Engineer: What is the target, and where does the binder sit?

Analyst: It is ISSo9, a nucleotidyltransferase domain protein from Micrococcales. The site combines exposed hydrophobic side chains with acidic ones, spread across helices and strands. All structures and binding effects here are computed, not measured.

Engineer: The target sequence is: MSDLRARRQAAGLTQAELAARAGTARPNIAAYESGAKVPSPEVLARLLEAMRPRPSDALAGNESAVSELARKFGAERLRVFGSTAKGIDTPGSDLDLVVDLSPGTSFYSLVEMEDALSDLLGVPVDIISEPSATDEIREHARDLELPTSAA

The starting 66-residue minibinder is: MFERMIRLIREGKVTPRLFIRFLIFIIGLDADEQGHLTPEMQREIREAIALYNRYYPEHPIFIHFN

Here is the predicted structure of the unmutated complex.
């Protein structure tokens, strides 16, 4: 598949790196890219997942855009936790966020925020509200900068 | 908020994961420092669960407030 090469190169991966991430051999990547082989749906899914950015890489340089978008959905504070906060995230990782919502903000705004951030960053996003967070999450979560509008 | 969730359940647009996340959100908002919910919230949750269980019998939810 000739477009597989373009996607891999855009992700900044060698054939060997993609093969390792997707659980296959480099010769299979070369065959898929040349069109000599067609990956199964299962293999294709692993290849596409392996070419996703790590959540930490997706966040880099996008913190203001993330904060601005979250604020539109009622976020007053946004924190990262989980593998991204620990610096051990991988291309298959979700971005785990905890949000402090302004009073009266609905559950459905949280779901919409999750979808919008996932579209913005190109990674799966999983958001919990602060009242639902465990003490461990509250202790270890790291603030993302939320630029305040001129109030 | 319950009205929209009830509609979504009837329309078949709810997954078990979404419904559980909704319950966790509502409970997190309503519970006092001791974890007690208001009687009105308990009734709303029981009614929502009963409807959910009727539409998703393969993944039922049971909750007790005692």
């Amino acid at each position: 598949m000739s477009d597989l090469r373009a996607r891999r190169q855009a992700a900044g991966l060698t054939q060997a790196e993609l093969a390792a991430r997707a659980g296959t051999a480099r010769p299979n990547i070369a065959a898929y890219e040349s069109g000599a082989k067609v990956p199964s749906p299962e293999v294709l899914a692993r290849l596409l997942e392996a070419m996703r950015p790590r959540p930490s890489d997706a966040l880099a340089g996008n913190e203001s855009a993330v904060s601005e978008l979250a604020r539109k959905f009622g976020a007053e504070r946004l924190r990262v936790f989980g593998s991204t906060a620990k610096g051990i995230d991988t291309p298959g990782s979700d971005l785990d966020l905890v949000v402090d919502l302004s009073p009266g903000t609905s559950f459905y705004s949280l779901v919409e925020m999750e979808d919008a951030l996932s579209d913005l960053l190109g990674v799966p996003v999983d958001i919990i509200s602060e009242p639902s967070a465990t003490d461990e999450i509250r202790e270890h979560a790291r603030d993302l900068e939320l630029p305040t509008s001129a109030a | 908020m319950f009205e929209r969730m009830i509609r979504l359940i009837r329309e078949g647009k709810v997954t078990p994961r979404l419904f559980i996340r909704f319950l966790i959100f509502i409970i997190g908002l309503d519970a006092d420092e001791q974890g007690h919910l208001t009687p009105e919230m308990q009734r709303e949750i029981r009614e929502a669960i009963a409807l959910y269980n009727r539409y998703y019998p393969e993944h039922p939810i049971f909750i007790h407030f005692n």

How do they meet?

Analyst: The binder's N-terminus and first helix meet target Tyr108 through Met1, Arg4 and Met5. From its second helix, Leu18, Arg21, Phe22 and Phe25 surround target Phe107, while Arg17 and Arg21 pair with target Asp126 and Glu114, respectively. This is our first template, the design that substitutions are made on and compared with.

Engineer: What does F22W+F25Y do?

Analyst: It ranks far worse, with no reliable binding pose. Binder Phe22 rests on target Phe107, and binder Phe25 lies against target Leu101, Ser106, Phe107, Leu110 and Ser129. A larger ring or an added hydroxyl may fit this largely hydrophobic patch poorly.

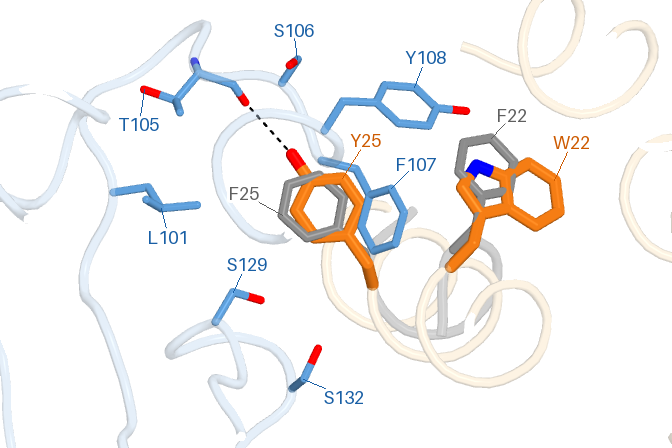
F22W and F25Y near target Leu101 and Phe107, with old side chains gray, new ones orange and target residues blue. These views use one predicted model apiece and draw its polar contacts as dashes; a bond that most other predictions lack is treated as absent in the text.

Engineer: And R21K+D32A, both in the second helix?

Analyst: The calculation favors it, and it becomes the template. Lys21 keeps arginine's contacts with target Phe107, Glu114 and the Ile127 backbone, and adds a salt bridge to Asp126. Binder Arg17 now also reaches both acids. Ala32 packs against target Pro131, where aspartate had no stable contact. Either substitution could be responsible.

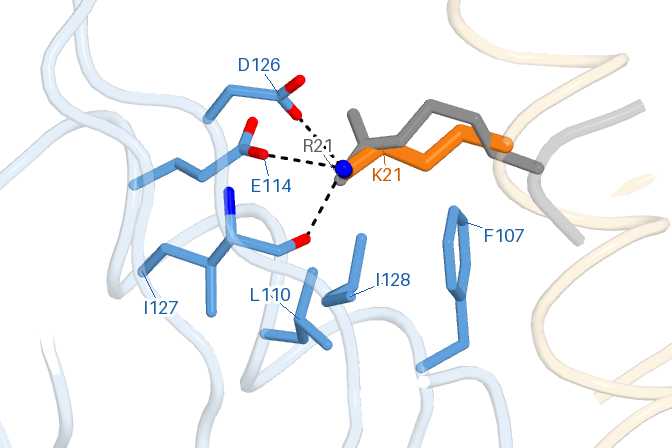
R21K beside target Phe107, Glu114, Asp126 and Ile127.

Engineer: What about L18R+K21L+F22I+L29K?

Analyst: The predicted effect is strongly negative, and the binder's placement becomes uncertain. Leucine cannot form Lys21's salt bridges, and arginine puts a charge where binder Leu18 touches target Phe107 and Val111. Both are plausible costs, alongside losing the ring at 22.

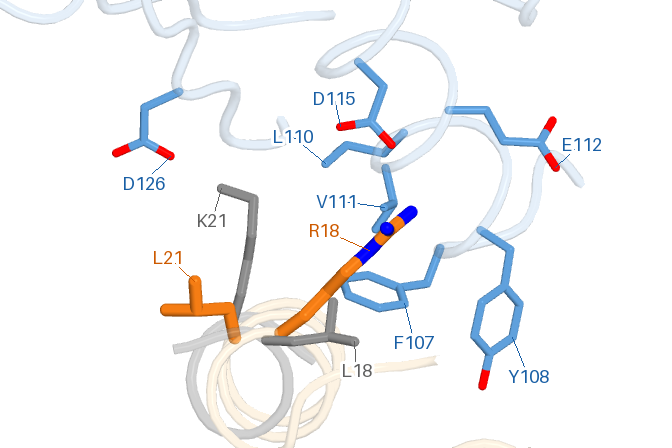
L18R and K21L overlaid on the template's pose, near target Phe107, Val111 and Asp126.

Engineer: How does R4F+M5K+K21D fare?

Analyst: It is heavily disfavored by the calculation, leaving no trustworthy pose. Aspartate at 21 would face target Glu114 and Asp126, probably turning attraction into repulsion. The other substitutions alter two binder residues that meet target Tyr108.

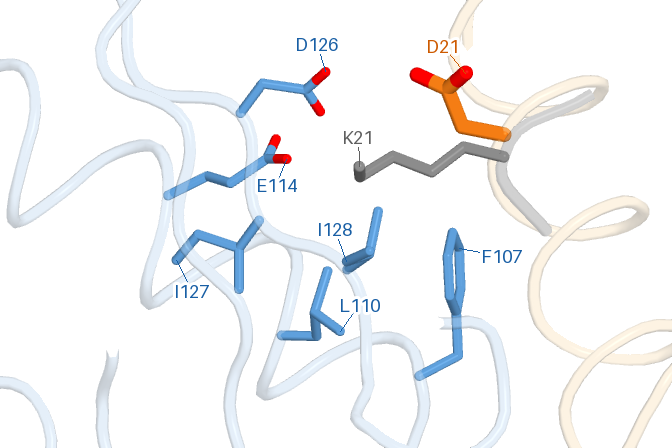
K21D overlaid on the template's pose, near target Glu114 and Asp126.

Engineer: What happens with M1F+I24L?

Analyst: The modelled interaction gets much weaker, with no dependable pose. Binder Met1 packs against and hydrogen-bonds to target Tyr108, while binder Ile24 has a backbone hydrogen bond with target Ser132. Those contacts don't explain so large a drop.

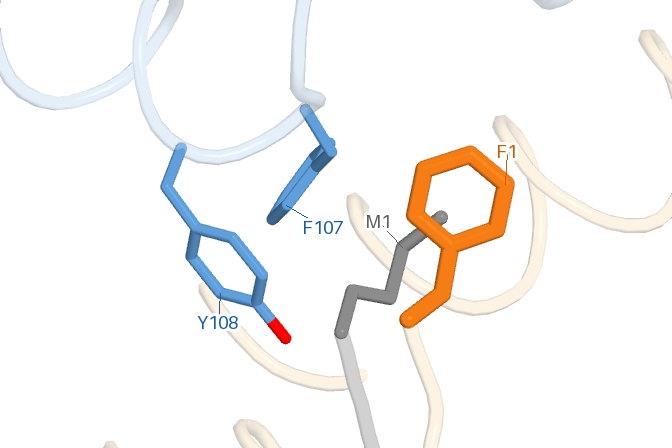
M1F beside target Phe107 and Tyr108.

Engineer: And R4W+L29M+A32E?

Analyst: This design ranks far worse and finds no clear pose. Tryptophan replaces the flexible arginine against target Tyr108, and glutamate returns an acid to where binder Ala32 meets target Pro131. Either might interfere. Binder Leu29 only grazes that proline.

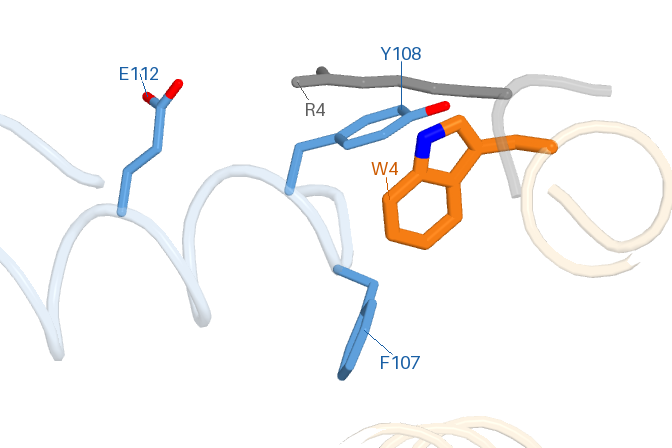
R4W near target Phe107, Tyr108 and Glu112.

Engineer: What does M1A+R17M change?

Analyst: The ranking is essentially unchanged, so the template stays. Ala1 loses methionine's packing against target Tyr108 but keeps the backbone hydrogen bond. Met17 gives up both salt bridges, to target Glu114 and Asp126. These appear dispensable, perhaps because binder Lys21 still serves both acids.

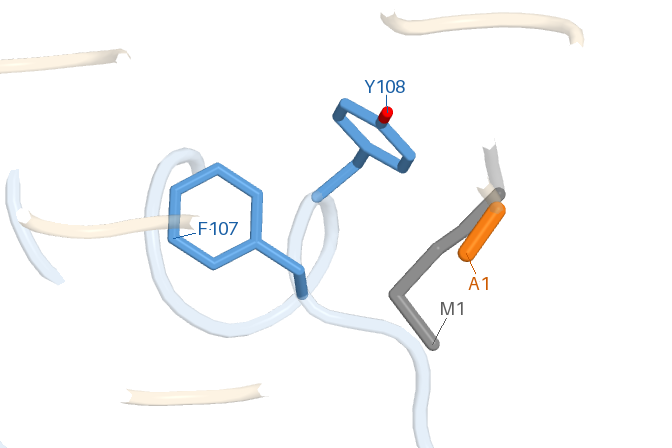
M1A beside target Phe107 and Tyr108.

Engineer: How about M1E+F22D+L29Y?

Analyst: The predicted effect is large and negative, with the pose unresolved. Aspartate replaces binder Phe22's ring against target Phe107. A carboxylate would be costly to bury there, though the substitutions near target Tyr108 and Pro131 may also contribute.

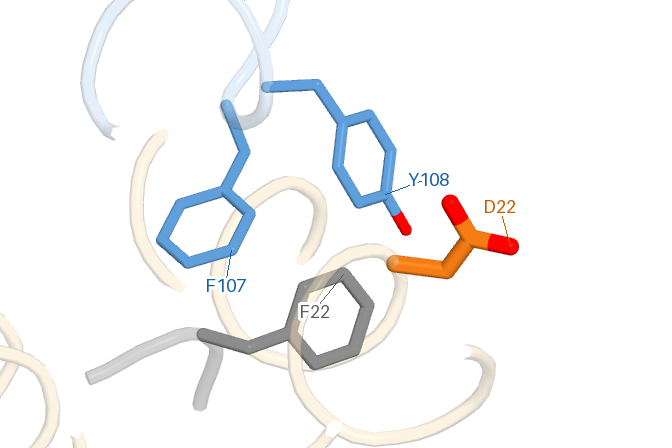
F22D overlaid on the template's pose, near target Phe107 and Tyr108.

Engineer: And M1E+L8F+I24M?

Analyst: It ranks about level and is not carried forward. Glu1 trades packing on target Tyr108 for contact with Ser106 and a hydrogen bond to the Phe107 backbone. Binder Phe8 packs against Tyr108, which leucine only brushed, and Met24 keeps the backbone bond with target Ser132. Since M1E is tolerated here, the previous drop more likely involves F22D or L29Y.

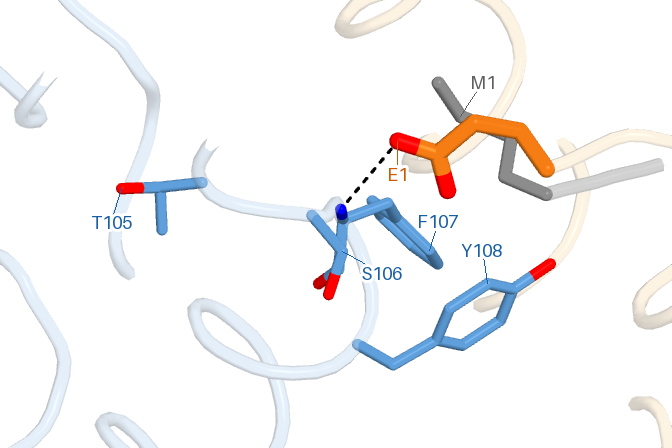
M1E near target Ser106, Phe107 and Tyr108.

Engineer: What comes of M5E+L8I+K21Q+F22M?

Analyst: The calculation strongly disfavors it and cannot place it reliably. Glutamine lacks Lys21's charge for target Glu114 and Asp126, and methionine lacks Phe22's ring for target Phe107. With two more substitutions beside target Tyr108, the cause is not isolated.

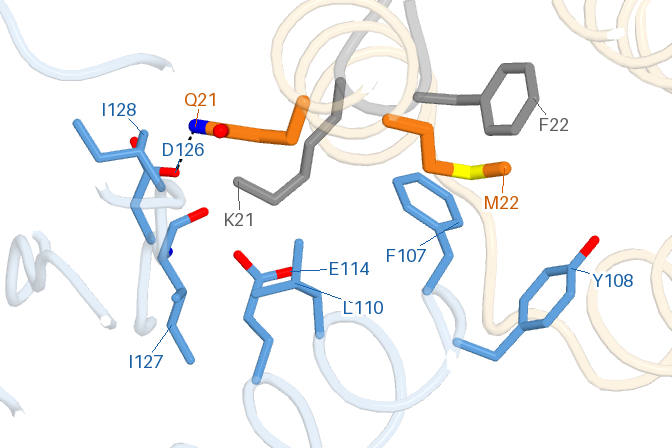
K21Q and F22M near target Phe107, Glu114 and Asp126.

Engineer: What about M5T+L29F?

Analyst: The modelled interaction gets far weaker, and no convincing pose emerges. Binder Met5 has a backbone hydrogen bond with target Tyr108, and threonine, being less suited to helices, might disturb it. A ring at 29 might instead crowd target Pro131.

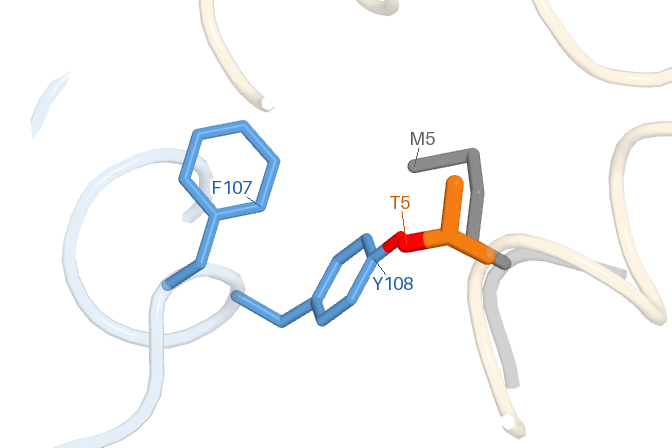
M5T beside target Phe107 and Tyr108.

Engineer: And R4I+L18F+F25Y?

Analyst: It ranks much worse, without a credible pose. Arg4 loses its long side chain against target Tyr108, and Leu18 gains bulk beside target Phe107 and Val111. Both designs with Tyr25 fall sharply, suggesting that a hydroxyl is unwelcome near target Leu101 and Leu110, though neither tests it alone.

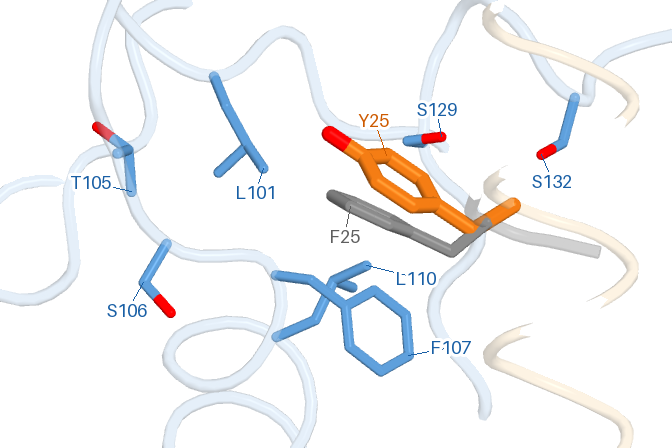
F25Y near target Leu101, Phe107, Leu110 and Ser129.

Engineer: How does R17Y+F25K+A32L do?

Analyst: The predicted effect is sharply negative, and the pose is uncertain. Lysine would bring a charge into the hydrophobic patch that binder Phe25 covers, and leucine adds bulk beside target Pro131. Losing Arg17's salt bridges seems a lesser cost, since Met17 is tolerated without them.

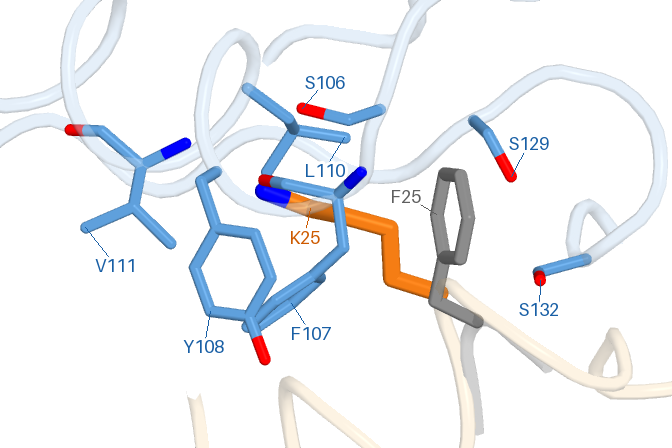
F25K overlaid on the template's pose, near target Phe107, Leu110 and Ser129.

Engineer: What about I24N+L29Q+H59T+I61V?

Analyst: The modelled interaction gets stronger, making this the new template. Asn24 keeps the backbone bond with target Ser132, Gln29 skims target Pro131 as leucine did, and loop positions 59 and 61 still lack stable target contacts. The contacts don't explain the gain, though polar side chains may suit the edge of the interface.

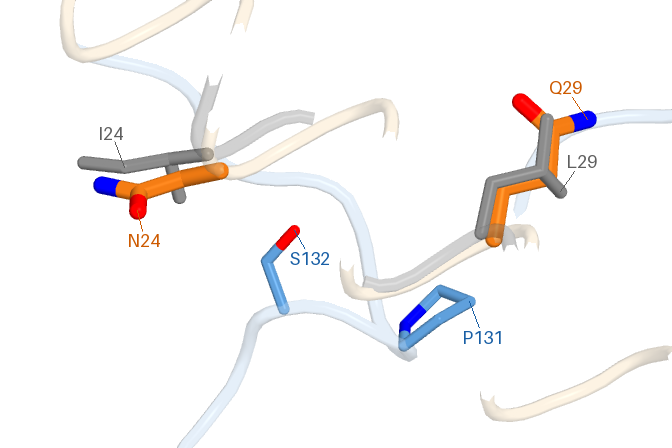
I24N and L29Q near target Pro131 and Ser132.

Engineer: And M5Q+L8R in the first helix?

Analyst: That design ranks worse. Gln5 adds a hydrogen bond to target Tyr108, and Arg8 packs against the ring that leucine hardly reached, but binder Met1 loses its backbone bond with it. The new contacts may come at the cost of a shifted N-terminus.

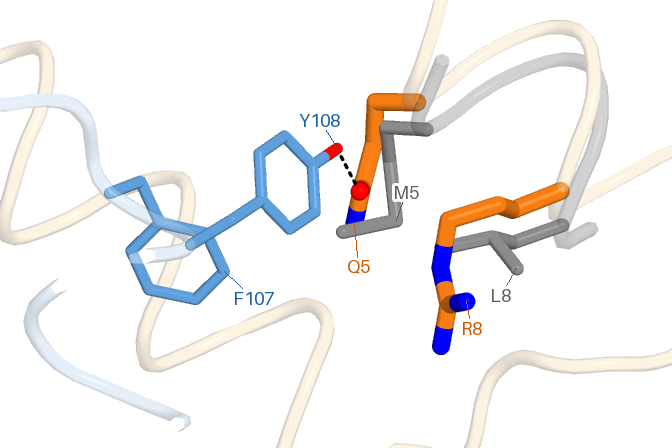
M5Q and L8R beside target Phe107 and Tyr108.

Engineer: What does A31I+E40R+H64N do?

Analyst: It is favored by the calculation and becomes the template. These positions lie in the binder's second helix, third helix and a loop, and none holds a steady target contact before or after. Any benefit is presumably indirect, perhaps through the binder's fold or overall charge.

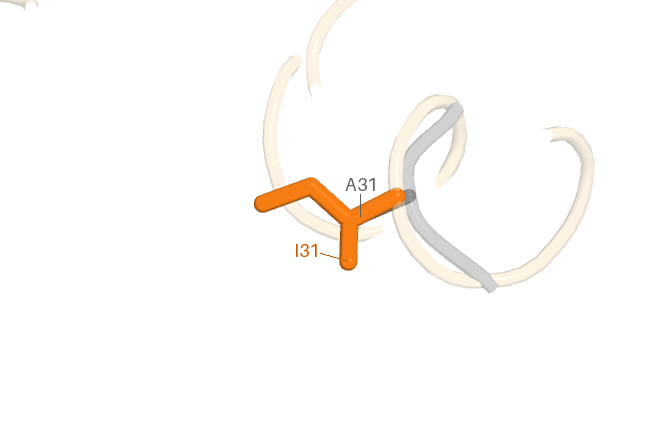
A31I, with no target residue close enough to be drawn.

Engineer: And F22S+F25W?

Analyst: The modelled interaction gets much weaker, although a pose survives. Ser22 still touches target Phe107, and Trp25 keeps phenylalanine's partners and adds target Ser106. Binder Met5 gains packing against target Tyr108, while Met1 loses its backbone bond there. Serine probably covers Phe107 poorly, or tryptophan is too large for its patch.

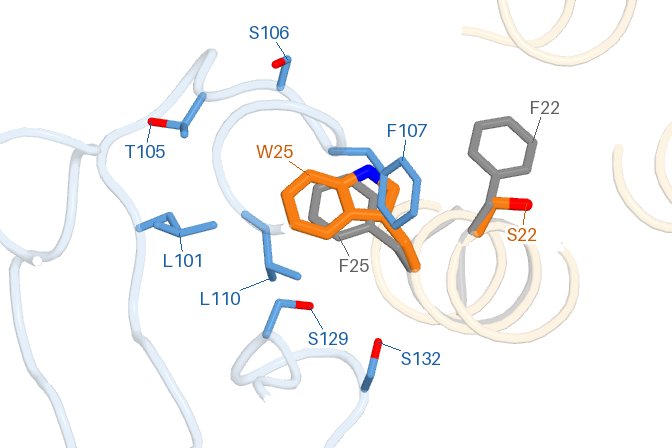
F22S and F25W near target Leu101, Ser106, Phe107 and Leu110.

Engineer: Which design is best overall?

Analyst: The one combining R21K+D32A, I24N+L29Q+H59T+I61V and A31I+E40R+H64N. It ranks far better than the start, with a confidently predicted interface.

Its sequence is: MFERMIRLIREGKVTPRLFIKFLNFIIGQDIAEQGHLTPRMQREIREAIALYNRYYPETPVFINFN

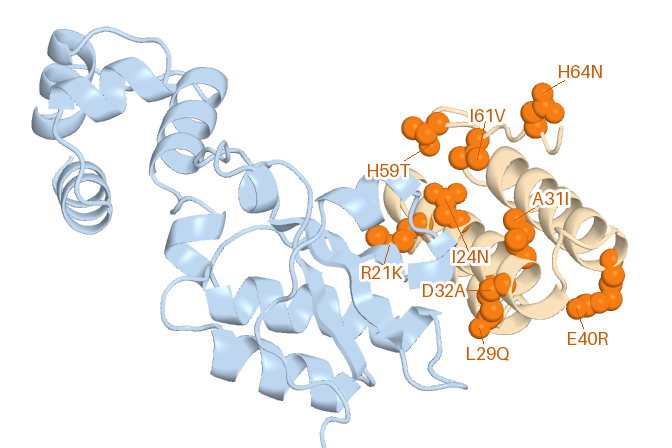
The final complex, with the target pale blue, the binder pale orange and side chains that differ from the start as orange spheres.

Engineer: So what does this target want from a binder?

Analyst: The predictions favor a hydrophobic cluster around target Phe107, made of binder Leu18, Phe22 and Phe25, with Phe25 also reaching target Leu101 and Leu110. Beside it, they favor a positive side chain at 21, with lysine bridging target Glu114 and Asp126. Binder Arg4 and Met5 are worth keeping against target Tyr108, and a small alanine at 32 appears to suit target Pro131. Positions 1 and 17 allow some variation, and 24 and 29 accept polar amides.

The predictions argue against removing or reversing the charge at 21, replacing either phenylalanine, or putting charges into the hydrophobic cluster. Since every design carries several substitutions, these preferences are inferred from combinations.